# Mutating a minibinder against tRNA(adenine(34)) deaminase

The target is tRNA(adenine(34)) deaminase from the Terrabacteria group.

Target sequence: MNIDDKMRIALEIGKKSLEQGELPVGAVIFKGDEIIGRAYSSGESKQQFLRHAEMKVLWEVDEQGYSVRDRKNMQLFVTLEPCMMCLGAAMGAFIGEIYYSVPSPIDGAVALAESSLNSNNVEIPSYTLPKCFGGVLQEEGKELLKRYVEIKEEGALVNFCKKLISL

Starting binder: GRRRELRRILLAFTFPFQLFLNQRLKAAAGSSESPEEVLDATIDEFVEFLKKKGVDVTKEEFEAFLKEMKELANQ

Computed backbone of the complex, before any changes:
Amino acid sequence: MNIDDKMRIALEIGKKSLEQGELPVGAVIFKGDEIIGRAYSSGESKQQFLRHAEMKVLWEVDEQGYSVRDRKNMQLFVTLEPCMMCLGAAMGAFIGEIYYSVPSPIDGAVALAESSLNSNNVEIPSYTLPKCFGGVLQEEGKELLKRYVEIKEEGALVNFCKKLISL
Amino acid sequence: GRRRELRRILLAFTFPFQLFLNQRLKAAAGSSESPEEVLDATIDEFVEFLKKKGVDVTKEEFEAFLKEMKELANQ
Repeated sequence: MNIDDKMRIALEIGKKSLEQGELPVGAVIFKGDEIIGRAYSSGESKQQFLRHAEMKVLWEVDEQGYSVRDRKNMQLFVTLEPCMMCLGAAMGAFIGEIYYSVPSPIDGAVALAESSLNSNNVEIPSYTLPKCFGGVLQEEGKELLKRYVEIKEEGALVNFCKKLISL
Repeated sequence: GRRRELRRILLAFTFPFQLFLNQRLKAAAGSSESPEEVLDATIDEFVEFLKKKGVDVTKEEFEAFLKEMKELANQ
């Protein structure tokens, strides 16, 4: 599977959030071509603010006890740029690479992490930043956000999505 | 168990802790404090921050988390 094929899987997973009236964020972790974890966002209606798609999949994979070498070969695919919490969790789980579809200047943390963190923090190993690649199938990711806007019509998350779609 | 639940929570704060530490290391660059002293004080401050956010964690537990991360990185 190429990078686009893997992101399409994350986008399909995110559609499950949309079917439940949630912000459509999907996340999947690959080791090679094998899916070793997948999740979609479900915390909006339950006010569970830590239960982002990325957090759920990172917790699942982290708890399976993979070696650090295996983790460095893992790829996290997520439909929206990870926030500070989720990027930090990927760092702490030793994930090697992150691919995201739609950049988020509002709450995305990749640019902040790349400008603020450096390799000289090796004394605390959880601070090694994964390699991050954005814009993967970005128009398809935006289309998923457009469907959310059409379904919900109004609200803070609708305004959030409209901003991301316009970029 | 408690260790598993705590690890799930602490993973969410890895990046904020790094930013907190980097800020204090920069502030202490011209002082007599060693990096180890800065780290220890930063852990104190960050544990208090976590407690204010409703995280039931002790300094010893946070230190154990950091030590575990360091040990894993050396594998």

All structures and binding outcomes here were predicted by computer, and none was measured.

## 1. Ser32Gly

Ser32Gly was predicted to be harmless, with no real gain. The starting binder had no reliable pose on the target, and glycine at this loop position made no lasting contact. The starting design remained the baseline.

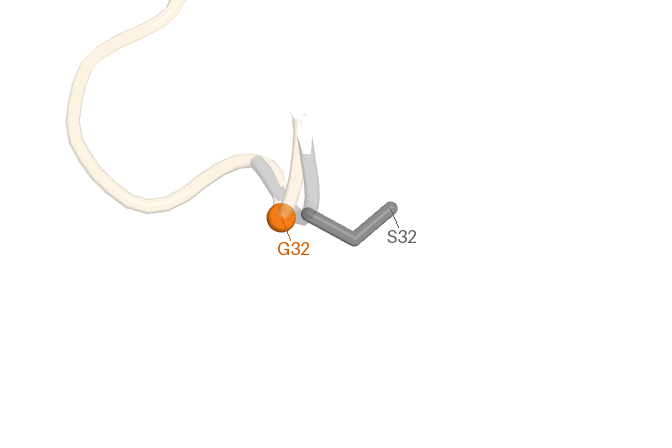
Ser32Gly, with no target residue near enough to draw; close-ups show the old side chain in gray, the new in orange and target residues in blue. Only one of the repeated predictions is pictured each time, with dashes for its possible hydrogen bonds; the description keeps to bonds found in a majority of the models.

## 2. Leu11Asn

The Leu11Asn variant was expected to be a weaker binder and was dropped. It put a polar amide in place of a hydrophobic side chain in helix 1, but neither design docked reliably, so contacts could not explain the result.

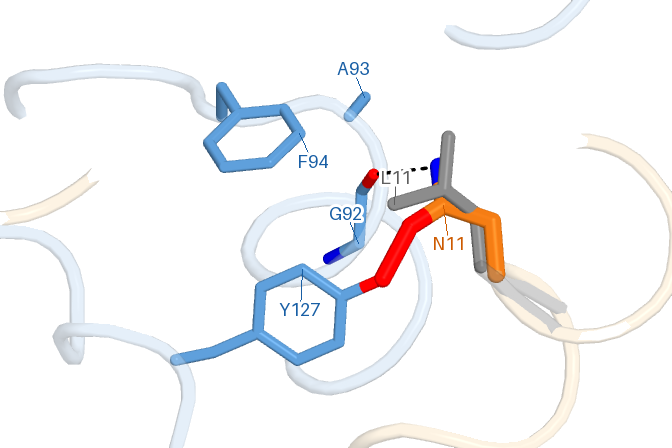
Leu11Asn, with the old binder laid onto the new pose, beside target Gly92, Ala93, Phe94 and Tyr127.

## 3. Arg4Met/Phe17Ala/Gln18Lys

Together, Arg4Met/Phe17Ala/Gln18Lys were predicted to be harmful. Helix 1 lost an aromatic ring and had a positive charge relocated. The pose stayed uncertain, and no single mutation could be blamed.

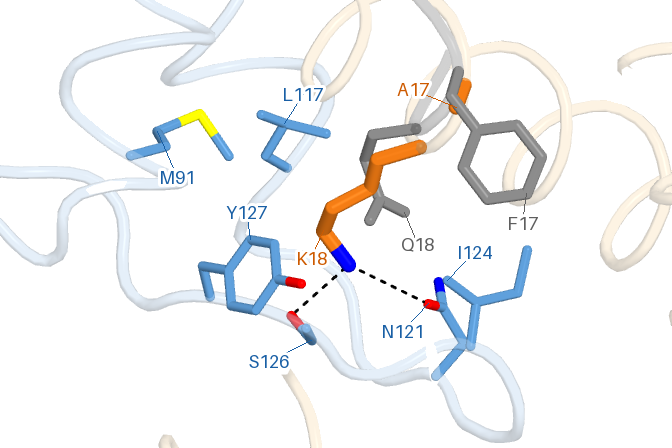
Gln18Lys and Phe17Ala near target Met91, Leu117, Ile124 and Tyr127.

## 4. Leu11Phe/Gln18Phe/Leu25Tyr

With Leu11Phe/Gln18Phe/Leu25Tyr, a weaker binder was expected. Adding aromatic bulk along helix 1 produced no dependable pose to interpret, and the starting design was kept.

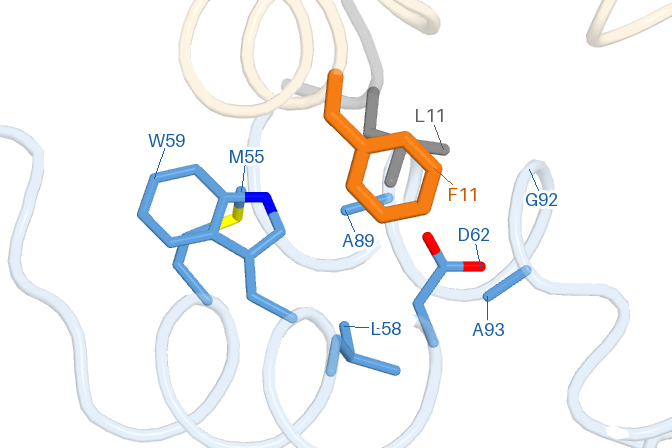
Leu11Phe near target Met55, Trp59, Asp62, Ala89 and Gly92.

## 5. Ala12Gly

Ala12Gly was predicted to be helpful and became the baseline. The binder now had a credible pose, with Gly12 just grazing target Met55, Met85 and Ala89. Glycine usually costs helix stability, but removing the methyl group may have let helix 1 settle closer to the target.

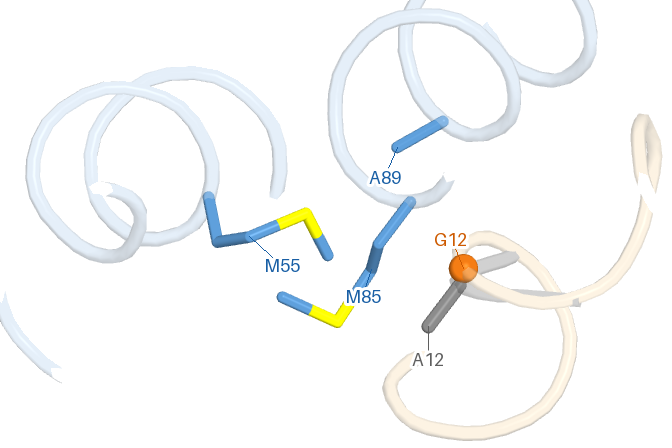
Ala12Gly beside target Met55, Met85 and Ala89.

## 6. Arg3Lys/Thr14Val/Pro16Leu

The Arg3Lys/Thr14Val/Pro16Leu variant was expected to be a stronger binder, and all three mutations were carried forward. Thr14 had hydrogen-bonded to the backbone of target Gly88 and rested against Gly88 and Tyr127. Valine, similar in shape but nonpolar, gave up that bond and extended the packing to Met91 and Gly92.

Leu16 lay against target Met84 as proline had, while restoring a backbone NH that could steady helix 1. Position 3 had no persistent contact either way. Elsewhere, binder Ala73 gained target Ser126, while binder Leu11, Phe15 and Met69 lost target Asp62, Met91 and Phe94, respectively. Better packing or a more regular helix might explain the gain, but no mutation was isolated.

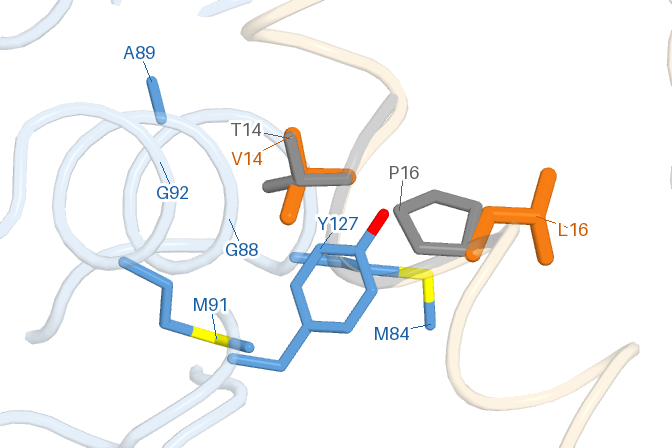
Thr14Val and Pro16Leu with target Met84, Gly88, Met91, Gly92 and Tyr127.

## 7. Leu11Gln

Leu11Gln was predicted to be very harmful and was discarded. Leucine had nestled against target Ala89 and Gly92, with a backbone-to-backbone hydrogen bond to Ala89. Glutamine lost these contacts and hydrogen-bonded to target Asp62 instead. Binder Lys70 gained target Pro125, while binder Ala73 left Ser126. The new polar bond was probably poor compensation for a snug hydrophobic fit.

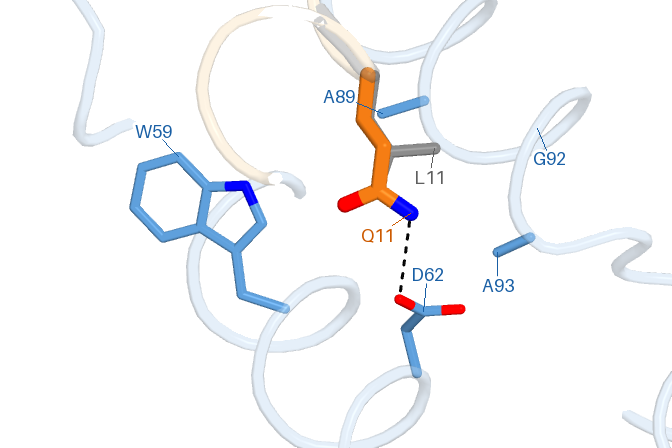
Leu11Gln among target Trp59, Asp62, Ala89, Gly92 and Ala93.

## 8. Gln18His

Gln18His was expected to make a weaker binder, so glutamine stayed. In helix 1, Gln18 had touched target Leu117 and Tyr127, whereas histidine reached only Tyr127. The rigid ring may have fitted this spot less well than the flexible amide side chain.

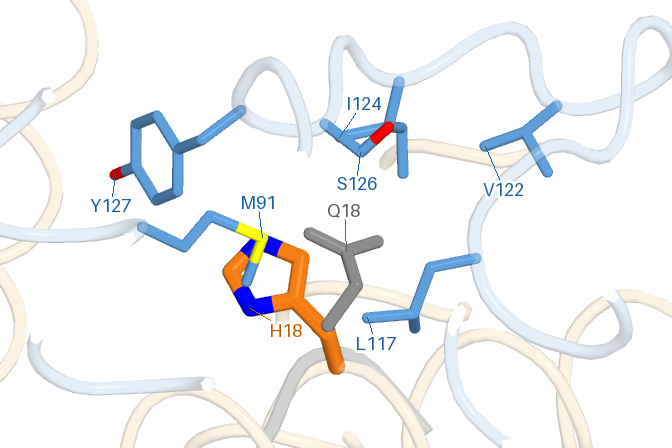
Gln18His near target Met91, Leu117, Ile124 and Tyr127.

## 9. Leu11Val/Leu19Lys/Leu72Ile

A much weaker binder was expected from Leu11Val/Leu19Lys/Leu72Ile, and the baseline stood. The variant no longer docked reliably. In the baseline, Leu11 had sat against target Ala89 and Gly92, Leu19 had brushed Met84, Ser116 and Leu117, and Leu72 in helix 3 had leaned on Phe94. Shortening the first leucine, putting a charge in place of the second or reshaping the third could each have contributed.

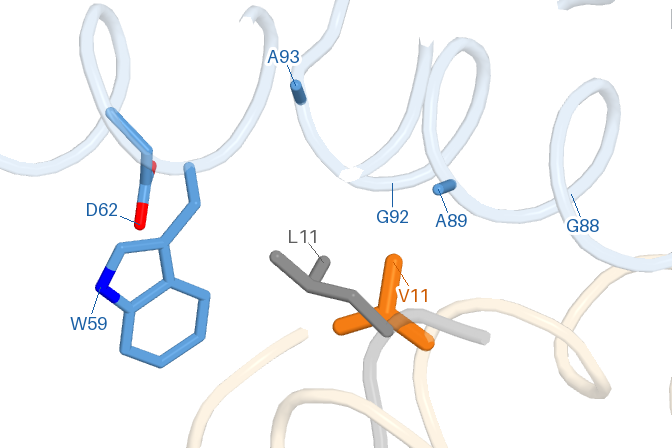
Leu11Val among target Trp59, Asp62, Gly88, Ala89 and Gly92.

## 10. Arg8Tyr

On its own, Arg8Tyr was predicted to be severely harmful and was not kept. Arg8 in helix 1 had lain against target Trp59, hydrogen-bonded to it through the backbone and formed a salt bridge with Glu63. With tyrosine, the pose became uncertain. Arginine's long, charged side chain probably served both neighbors in a way a neutral ring could not.

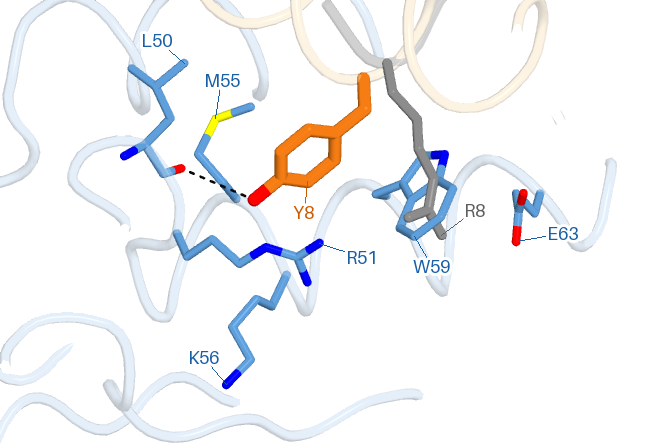
Arg8Tyr near target Met55, Lys56, Trp59 and Glu63.

## 11. Glu36Arg

The charge reversal Glu36Arg was predicted to be harmless but no improvement, leaving the baseline unchanged. Glu36 in helix 2 had been close to the like-charged target Glu123. Arginine removed that pairing but found no stable partner, and binder Ala73 lost target Ser126. The repulsion may have mattered little.

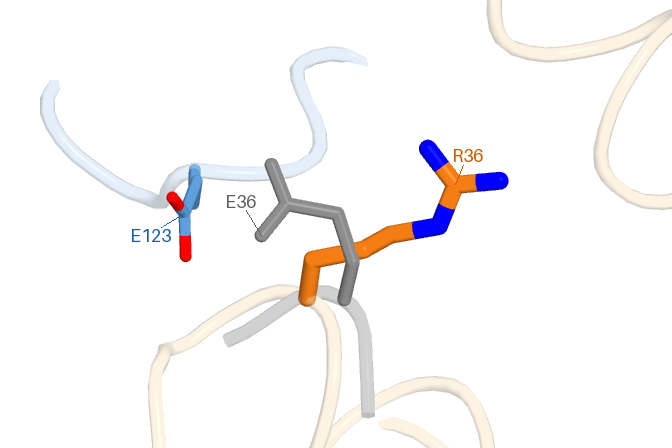
Glu36Arg near target Glu123.

## 12. Arg8Glu/Gly12Leu/Leu72Tyr

The Arg8Glu/Gly12Leu/Leu72Tyr variant was expected to be a far weaker binder and was set aside. No reliable pose remained. Glu8 placed a negative charge where arginine had paired with target Glu63, Leu12 added bulk where glycine had skimmed target Met55 and Met85, and Tyr72 enlarged the residue that had met target Phe94. Repulsion and crowding were both plausible, but could not be separated.

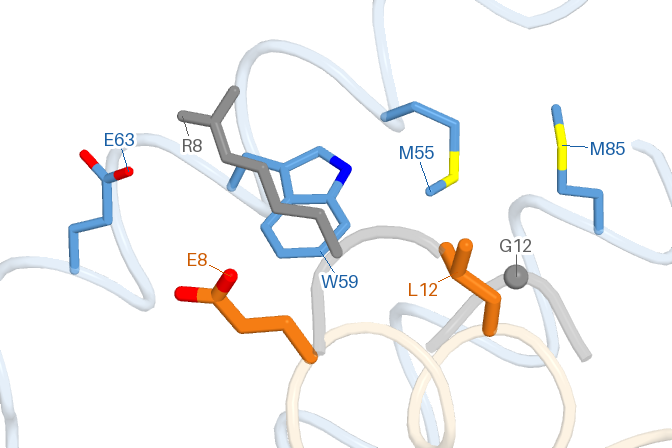
Arg8Glu and Gly12Leu with target Met55, Trp59, Glu63 and Met85.

## 13. Met69Gln

Met69Gln was predicted to be very helpful, and this variant became the baseline. Methionine in helix 3 had simply rested on target Tyr127. Glutamine hydrogen-bonded to Tyr127 and to the backbone of target Gly92, and also pressed against Pro125. Binder Leu11 regained target Asp62, while binder Ala73 lost Ser126.

Glutamine has about the reach of methionine, but its amide can both donate and accept hydrogen bonds. Bridging separate stretches of the target in this way probably anchored helix 3.

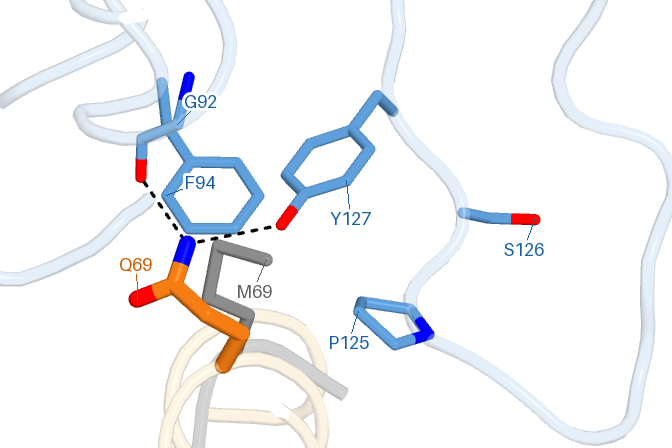
Met69Gln with target Gly92, Phe94, Pro125, Ser126 and Tyr127.

## 14. Leu16Met

Leu16Met was predicted to be harmless, and with nothing gained, leucine was retained. Both side chains lay against target Met84, suggesting that either helix-friendly hydrophobic residue could fill this position.

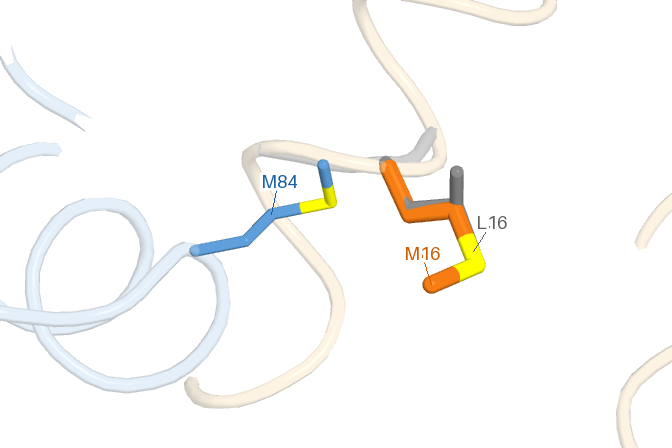
Leu16Met beside target Met84.

## 15. Val14Leu/Gln18Ala/Asn22Ala

Combining Val14Leu/Gln18Ala/Asn22Ala was expected to give a much weaker binder, so the baseline held. Val14 had fitted against target Gly88, Gly92 and Tyr127, whereas the larger leucine met only Met91. Ala18 kept glutamine's contact with target Tyr127, adding a backbone hydrogen bond to it and a contact with Leu117. Position 22 still only brushed the target, trading Asn118 for Tyr127.

Binder Leu11, Leu16 and Leu39 also lost target Asp62, Met84 and Ile124, respectively. Leu14 may have pushed helix 1 out of place, though the alanines could share the blame.

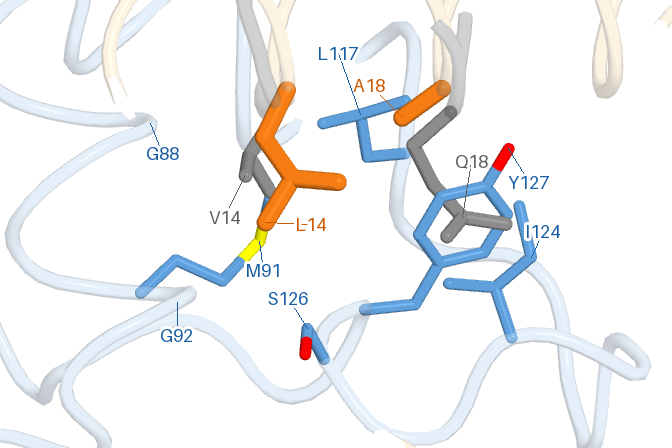
Val14Leu and Gln18Ala with target Gly88, Met91, Gly92, Leu117 and Tyr127.

## 16. Arg4Ala/Arg7Glu/Glu36Tyr

Arg4Ala/Arg7Glu/Glu36Tyr was predicted to be highly harmful and was not adopted. The variant had no trustworthy pose. In helix 1, Arg4 had formed a salt bridge with target Glu63, and Arg7 another with Asp62 despite lying near target Arg71. Glu36 had made no lasting contact. Removing one positive charge and reversing another beside this acidic patch was the likeliest cause, though the mutations were not tested separately.

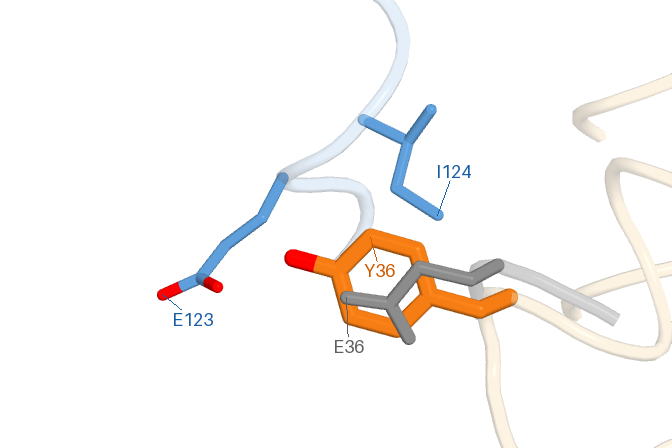
Glu36Tyr near target Glu123 and Ile124.

## What this target wants from a binder

The best design was variant 13, carrying Arg3Lys/Ala12Gly/Thr14Val/Pro16Leu/Met69Gln. It had a confidently modelled interface and was expected to be a far stronger binder than the starting design.

Final binder: GRKRELRRILLGFVFLFQLFLNQRLKAAAGSSESPEEVLDATIDEFVEFLKKKGVDVTKEEFEAFLKEQKELANQ

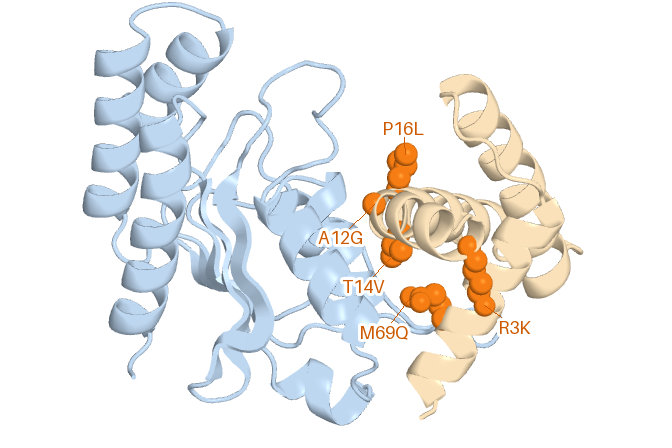
The final complex, with the target in pale blue, the binder in pale orange and side chains that differ from the start as orange spheres.

The predictions favored a first helix with a positively charged beginning and a close-fitting, mostly hydrophobic middle. Binder Arg4, Arg7 and Arg8 paired with target Asp62 and Glu63, with Arg8 also lying against Trp59. Leucine at binder position 11, glycine at 12 and compact valine at 14 suited the surface around target Gly88, Ala89 and Gly92. Binder Phe15, never mutated, contacted target Met84, Leu87, Leu112, Ala113 and Leu117. Position 16 accepted leucine or methionine against target Met84, while binder Gln18 and Leu19 met target Tyr127 and Leu117.

In helix 3, the predictions favored a hydrogen-bonding glutamine at position 69, bridging target Gly92 and Tyr127. Binder Leu72 and Ala73 covered target Phe94, and Leu39 in helix 2 met target Ile124.

The clearest changes to avoid, each predicted to be harmful alone, were a polar amide at binder position 11, tyrosine in place of Arg8 and histidine at 18. Acidic residues at 7 or 8 and extra bulk at 12 or 14 also looked unfavorable, though they appeared only in combinations. Single mutations at 32 and 36 offered no predicted gain.